The target is rat Testis-expressed protein 101.

Target sequence: IYCEVSRTLSLEDNPSGTFNWTSKAEKCNPGEFCQETVLLIKAEGTKTAILASKSCVPQGAETMTFVQYTAPPGLVAISYSNYCNDSLCNNRNNLASILQAPEPTATSNMSGARHCPTCLALEPCSSAPSMPCANGTTQCYHGKIELSGGGMDSVVHVKGCTTAIGCRLMAKMESVGPMTVKETCSYQSFLHPRMAEIG

Starting nanobody, numbered sequentially along the chain: QVQLVESGGGMVQPGGSLRLSCAASGFSVNTYDMSWVRRAPGKGPEWVSTIIEGSDFTNYADSVKGRFTISRDNAKNTLYLQMNSLKPEDTALYYCAADDIDKDKVHWGQGTQVTVSS

Folding the sequences together gives this model.
């Protein structure tokens, strides 16, 4: 079969209206499936990070999965993944149906509102302006999400207001479609794997 | 290279106060999330407090909230922990940590001993 093959890393203001997920076809090995996978990450007051992959995969079962790892208010992380077994079946070209969840509401200037440094970037953050947090967020998140596999080798650096307790922007999931996920967070009130490093 | 040196520990009676210092070199205390972590005798490490890089945002473990205050002085490149209303259970070796999350590395000091007893 033939599958679309691509790798996209971008920051978009309005992904449902501006992102175009088209790519070239390639011939797969016999017995391979097509896959299309996107991970969207957004902090309040930032663009949306889009990490998208289309490829041939050596094996799989036909599945379609939508996952919301972290929901508003504050940080948002969602994914879509599709494995299919017909030529060019991984041909989704826009993100409109994936982005039907409400956008985070802008935080009011309430007295005493929590403020957090905010950054969403594909490189280490060079600045992180302090932003007021939406009502209901309890913590400042500082972490990074490393993705590998499915043609992807990328990092998203994330700071912002969150409702999540602990290092759970990705809800402790270790994969998104064909990509392996490693989430690393700073020492905060979160559980942190580096606590055992004290000698 | 990154170095952290804690000081200000000592022996104090319950209800007393101490101020710990962590002098940093090789980086600015404003460029990493800076934390205090403590290790009581016979126990594993316990996170105490963090101040977020590039901001004044702070967070505390429930066991110390309201009694301890983390701060930094960028001009002196030093992290502080003001400890008030000390209790015997606060007895521990206190470590300063700089969390370089982008490189997946934590820089630790050697620790300073705090002992709270009658």

All structures and binding effects described here are computed, and would need experiments to confirm them.

The first trial is T50Y, in the binder's CDR2, where the threonine rests against target Q188. The edit is predicted to weaken binding greatly. The tyrosine variant has no reliable placement on the target, so its contacts cannot be read, though the ring may be too bulky for this spot. The starting design remains the current lead.

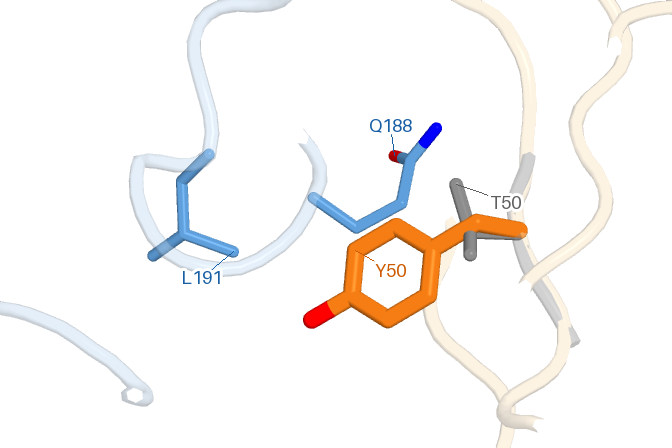
T50Y near target Q188 and L191, with the old binder overlaid on the new pose, the old side chain gray, the new one orange and target residues blue. Each close-up shows one of several predicted models, with close polar atoms joined by dashes; the discussion ignores those that don't recur across predictions.

Trial 2 makes D99Q in CDR3. The aspartate touches target S186, hydrogen-bonds to the backbone of Y187 and forms a salt bridge with R194. Predicted binding is improved, and D99Q is carried forward. Glutamine keeps only the S186 contact, while binder F57 gains target Q139 and binder I52 loses target P117. These contacts do not readily explain the gain. One possibility is that a neutral side chain costs less to withdraw from water than a carboxylate does.

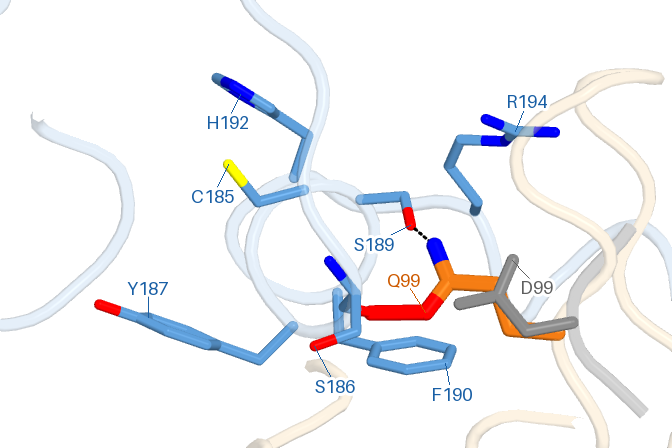
D99Q among target S186, Y187 and R194.

Trial 3, Q99S, shortens the glutamine that now lies against target S186. The calculation disfavors it, so glutamine stays. Serine touches target Y187 instead, and the binder shifts, with its D33 losing packing against target H142 and S186. Neutrality alone seems insufficient here; the side chain may also need to fill space.

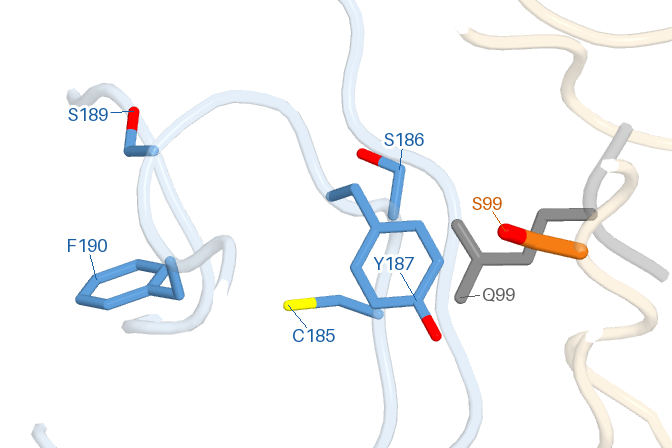
Q99S beside target C185, S186 and Y187.

Trial 4 combines D33T+F57Q. In CDR1, D33 hydrogen-bonds to target H142 and touches S186; in CDR2, F57 lies against target R114, Q139 and C140. Predicted binding is essentially unchanged, and neither edit is kept. Threonine only grazes target residues 186 to 188, and glutamine retains just R114. In the shifted pose, binder framework residues V37 and P45 reach target L191, which may offset the losses.

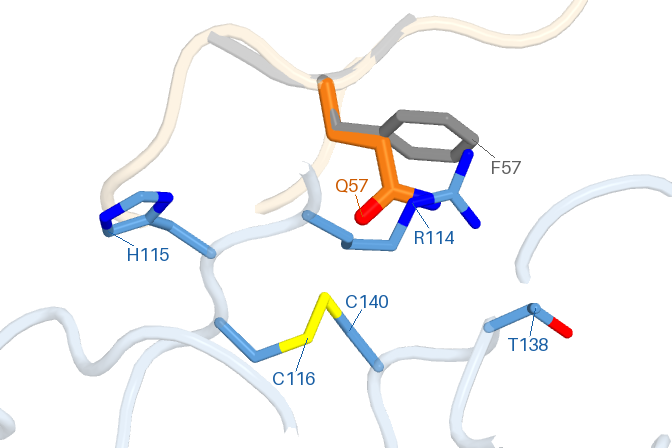
F57Q near target R114 and C140, with the old binder overlaid on the new pose.

Trial 5 applies T50Y with Q99 present, a setting in which the threonine only brushes target S186 and Y187. Predicted binding is weaker, and the edit is dropped. Tyrosine meets target Y187, but binder F57 trades target Q139 for residues 115 to 117, and binder D104 loses a salt bridge to target K144. Accommodating the ring may cost more elsewhere than its own contact repays.

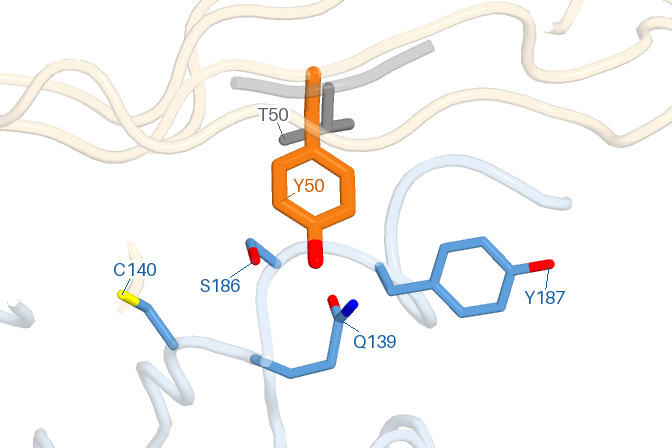
T50Y with target Q139, C140, S186 and Y187.

Trial 6 is Q99D+I101F, both in CDR3. Q99 touches target S186, while I101 nestles among target H142, G143, K144, C185 and S186 and hydrogen-bonds through its backbone to K144. The calculation shows no clear preference, so the current lead stands. Aspartate hydrogen-bonds to target S186 and the Y187 backbone. As the pose shifts, phenylalanine covers much of the isoleucine's site and adds target T184 and F190. That site seems able to accept another hydrophobic residue, although opposing effects of the two edits could be cancelling.

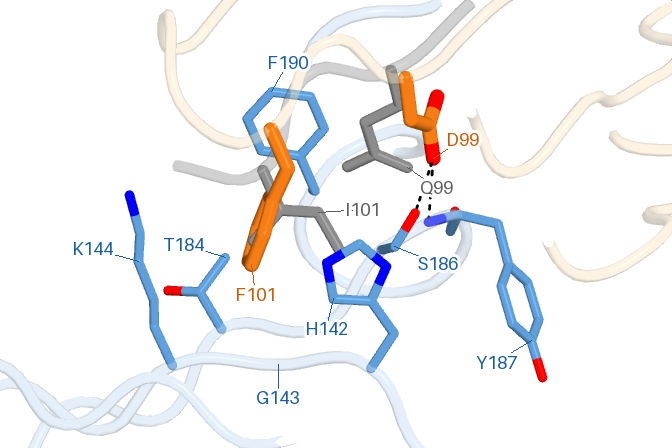
Q99D+I101F among target H142, K144, S186, Y187 and F190.

In trial 7, F57W enlarges the ring lying against target R114, Q139 and C140. Predicted binding stays about the same, and phenylalanine is retained. Tryptophan holds those partners and adds target Q188. The binder moves, gaining framework contacts with target residues 191 to 193 but losing the backbone hydrogen bond from its I101 to target K144. The gains and losses plausibly balance.

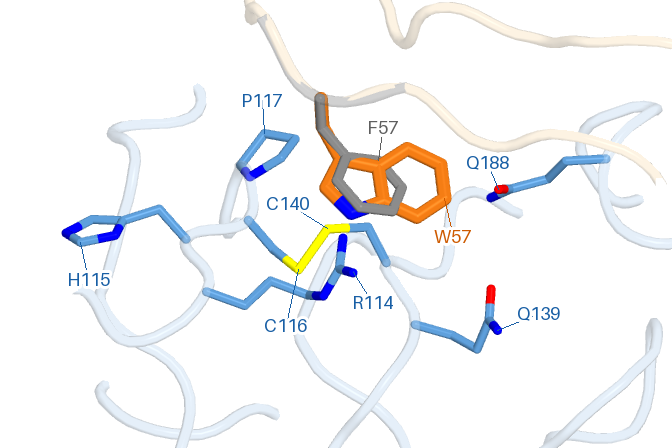
F57W near target R114, Q139, C140 and Q188, with the old binder overlaid on the new pose.

Trial 8 pairs two CDR2 edits, T50Y+I52M. T50 lightly contacts target S186 and Y187, and I52 rests on target C140. The pair is favored by the calculation and joins D99Q in the current lead. Tyrosine lies against target S186, while methionine spans target P117, C140 and H142. Its long, flexible chain may follow this surface better than branched isoleucine can. Since T50Y alone was disfavored in the same background, I52M is the likelier source of the gain.

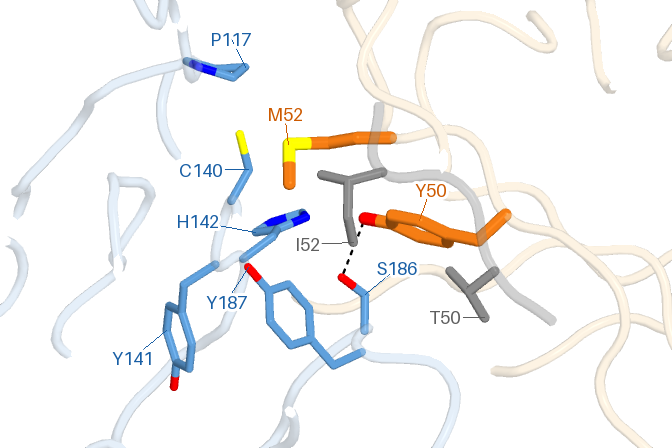
T50Y+I52M with target P117, C140, H142 and S186.

Trial 9 tests I101Q+D102W. I101 sits between target residues 142 to 144 and 184 to 186. Its neighbor D102 touches target P124 and hydrogen-bonds to H157 and, through its own backbone, to K144. Predicted binding is sharply reduced, and both edits are discarded. No dependable pose emerges. Making a packed side chain polar and replacing a small hydrogen-bond acceptor with a large ring could each do harm, and this trial cannot separate them.

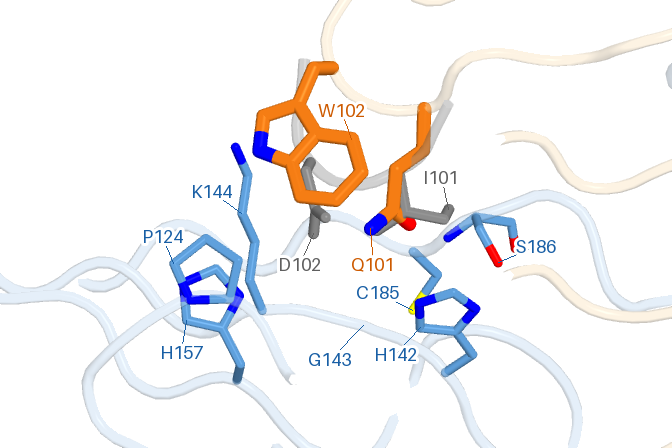
I101Q+D102W near target P124, H142, K144 and H157.

Trial 10, Q99D, replaces a glutamine that now hydrogen-bonds to the backbone of target C185 and touches S186 and L191. This reversion is predicted to weaken binding, so Q99 remains. Aspartate hydrogen-bonds to target S186 and the Y187 backbone and meets F190, while binder I101 loses target G143. As in trial 2, the carboxylate's polar contacts may not repay the cost of partly burying its charge.

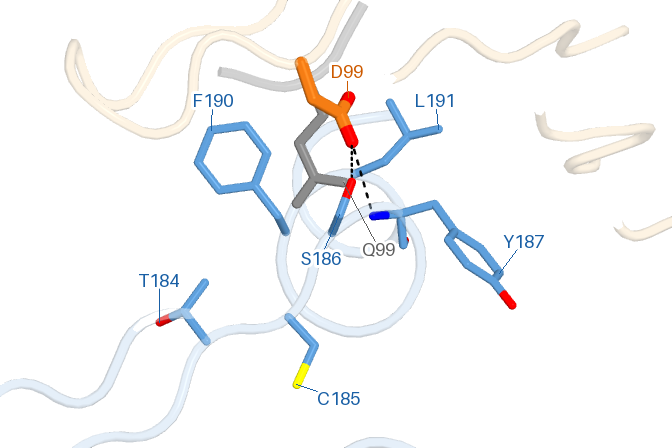
Q99D beside target C185, S186, Y187 and F190.

Trial 11 introduces F57Q+I101D. F57 contacts target R114 and C140, and I101 occupies its site between target H142 and S186. The calculation strongly disfavors the pair, leaving the current lead in place. The binder cannot be positioned with confidence. Because F57Q was tolerated alongside D33T, suspicion falls on the charge placed at 101, though neither edit is isolated.

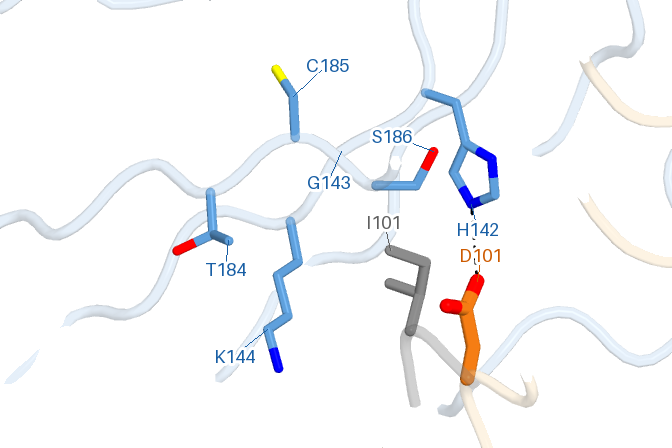
I101D among target H142, G143, K144, C185 and S186.

Trial 12, K105E, reverses the charge of a CDR3 residue with no persistent target contact. Predicted binding is probably reduced, and lysine is kept. Glutamate finds no stable partner either. Binder D104 and W108 gain contacts with target R194, while binder Y95 and W108 lose target I198. Any effect appears indirect, and the contacts offer no clear explanation.

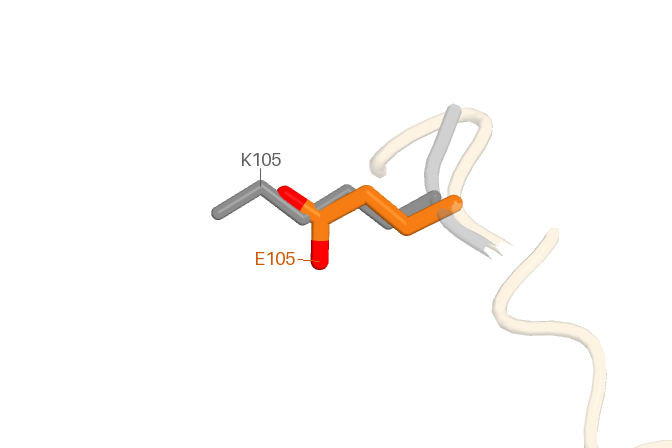
K105E, with no target residue near enough to be drawn.

Trial 13 makes D104N in CDR3. The aspartate forms salt bridges with target K144 and K182, and also lies near the like-charged target E146. Predicted binding is much weaker, so the edit is rejected. There is no trustworthy pose to inspect. Asparagine is nearly the same size as aspartate but neutral, which suggests that attraction to the lysines matters more than repulsion from E146.

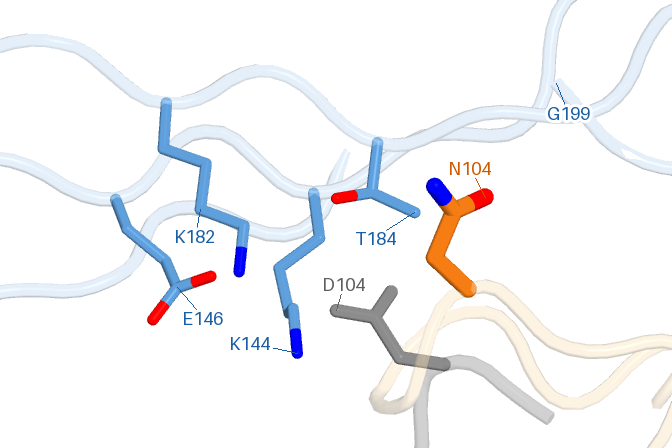
D104N near target K144, E146 and K182.

Trial 14 takes I101Q alone, changing the residue lodged between target segments 142 to 144 and 184 to 186. It is strongly disfavored by the calculation, and isoleucine stays. Again the complex has no well-defined arrangement. This edit alone could account for trial 9. With phenylalanine tolerated in trial 6, the likely requirement is a nonpolar side chain that can cover the target's backbone and histidine ring without leaving polar groups unpaired.

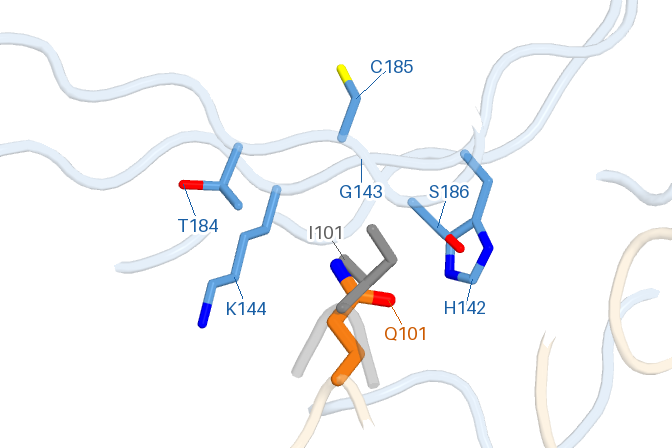
I101Q among target H142, K144, T184 and S186.

Trial 15 is Q99I, at the glutamine that hydrogen-bonds to the target C185 backbone and contacts S186 and L191. Predicted binding is about level with the current lead, which is retained. Isoleucine lies against target S186 and F190 in a shifted pose. The glutamine's hydrogen bond therefore seems replaceable, and having some bulk without a charge may be what counts.

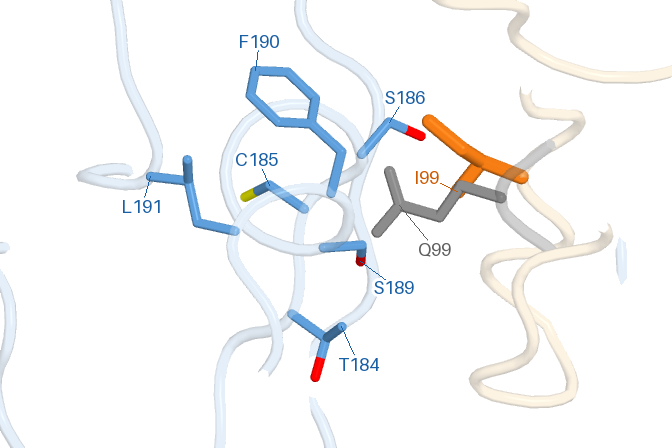
Q99I beside target C185, S186, F190 and L191.

Trial 16, Y50T, restores threonine where tyrosine rests on target S186. The edit is predicted to strengthen binding and is carried forward. Threonine touches target Q188, as binder M52 and F57 now do too, and binder W108 gains target Y187. Removing the ring may let CDR2 close around Q188. This also clarifies trial 8: I52M supplied the predicted benefit, and T50Y merely came along with it.

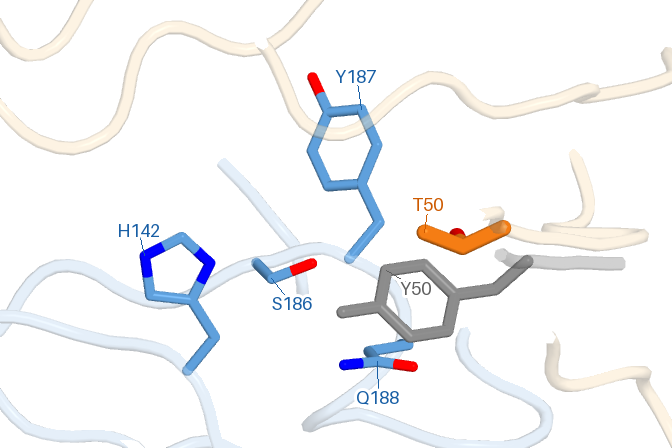
Y50T with target S186, Y187 and Q188.

Trial 17 combines D33Q+N59D. D33 hydrogen-bonds to target H142 and S186, while N59 in CDR2 skims target R114, Q139, Q188 and L191. Predicted binding is greatly reduced, and neither edit is adopted. No credible pose is found. The longer glutamine might disrupt a close fit at 33, or the new charge at 59 might be poorly accommodated; their shares are unknown.

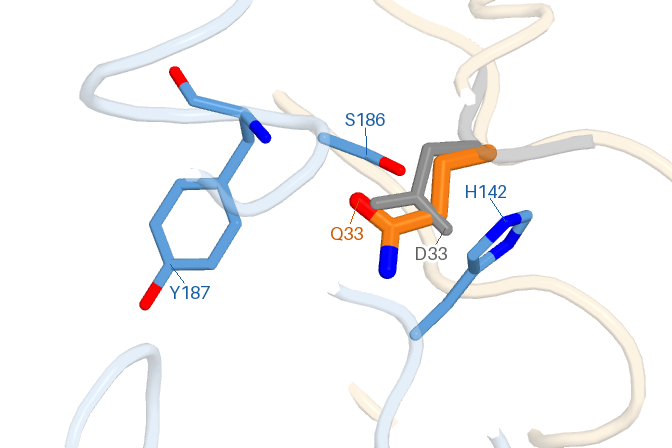
D33Q near target H142, S186 and Y187, with the old binder overlaid on the new pose.

The best design overall comes from trial 16 and differs from the start by I52M+D99Q. Its predicted binding is far stronger than that of the starting nanobody, and its interface is modelled with moderate confidence.

Final sequence: QVQLVESGGGMVQPGGSLRLSCAASGFSVNTYDMSWVRRAPGKGPEWVSTIMEGSDFTNYADSVKGRFTISRDNAKNTLYLQMNSLKPEDTALYYCAAQDIDKDKVHWGQGTQVTVSS

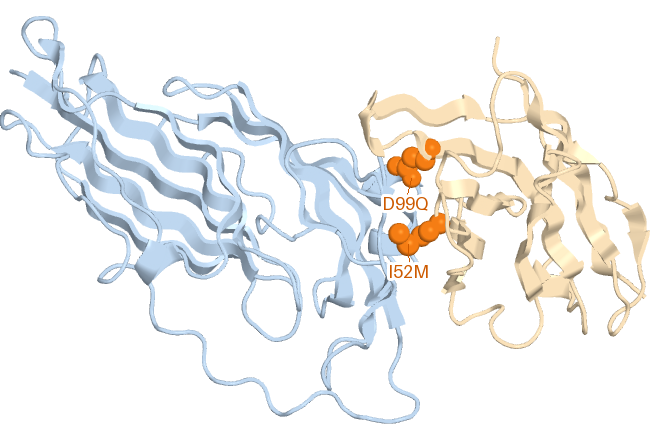
The final complex, with the target pale blue, the binder pale orange and the side chains from I52M+D99Q as orange spheres.

Against this target, the predictions favor a CDR3 with a hydrophobic residue at 101, seated between target H142 to K144 and C185 to S186, and a negative charge at 104 facing target K182. At binder position 99 they prefer a fairly large, uncharged side chain beside target S186, with glutamine and isoleucine performing similarly. In CDR2 they favor methionine at 52, reaching target P117 and H142, and the small threonine at 50 beside target Q188. Position 57 accepts either phenylalanine or tryptophan.

Binder D33, E53 and D102 supply modelled polar contacts with target H142, K159 and H157, respectively, and framework V37, P45, W47 and W108 cover the target stretch from Y187 to M195, although none of these was edited alone. The calculations argue against a polar residue at 101, loss of the charge at 104, serine or aspartate at 99, tyrosine at 50, the pair D33Q+N59D and, less certainly, glutamate at 105.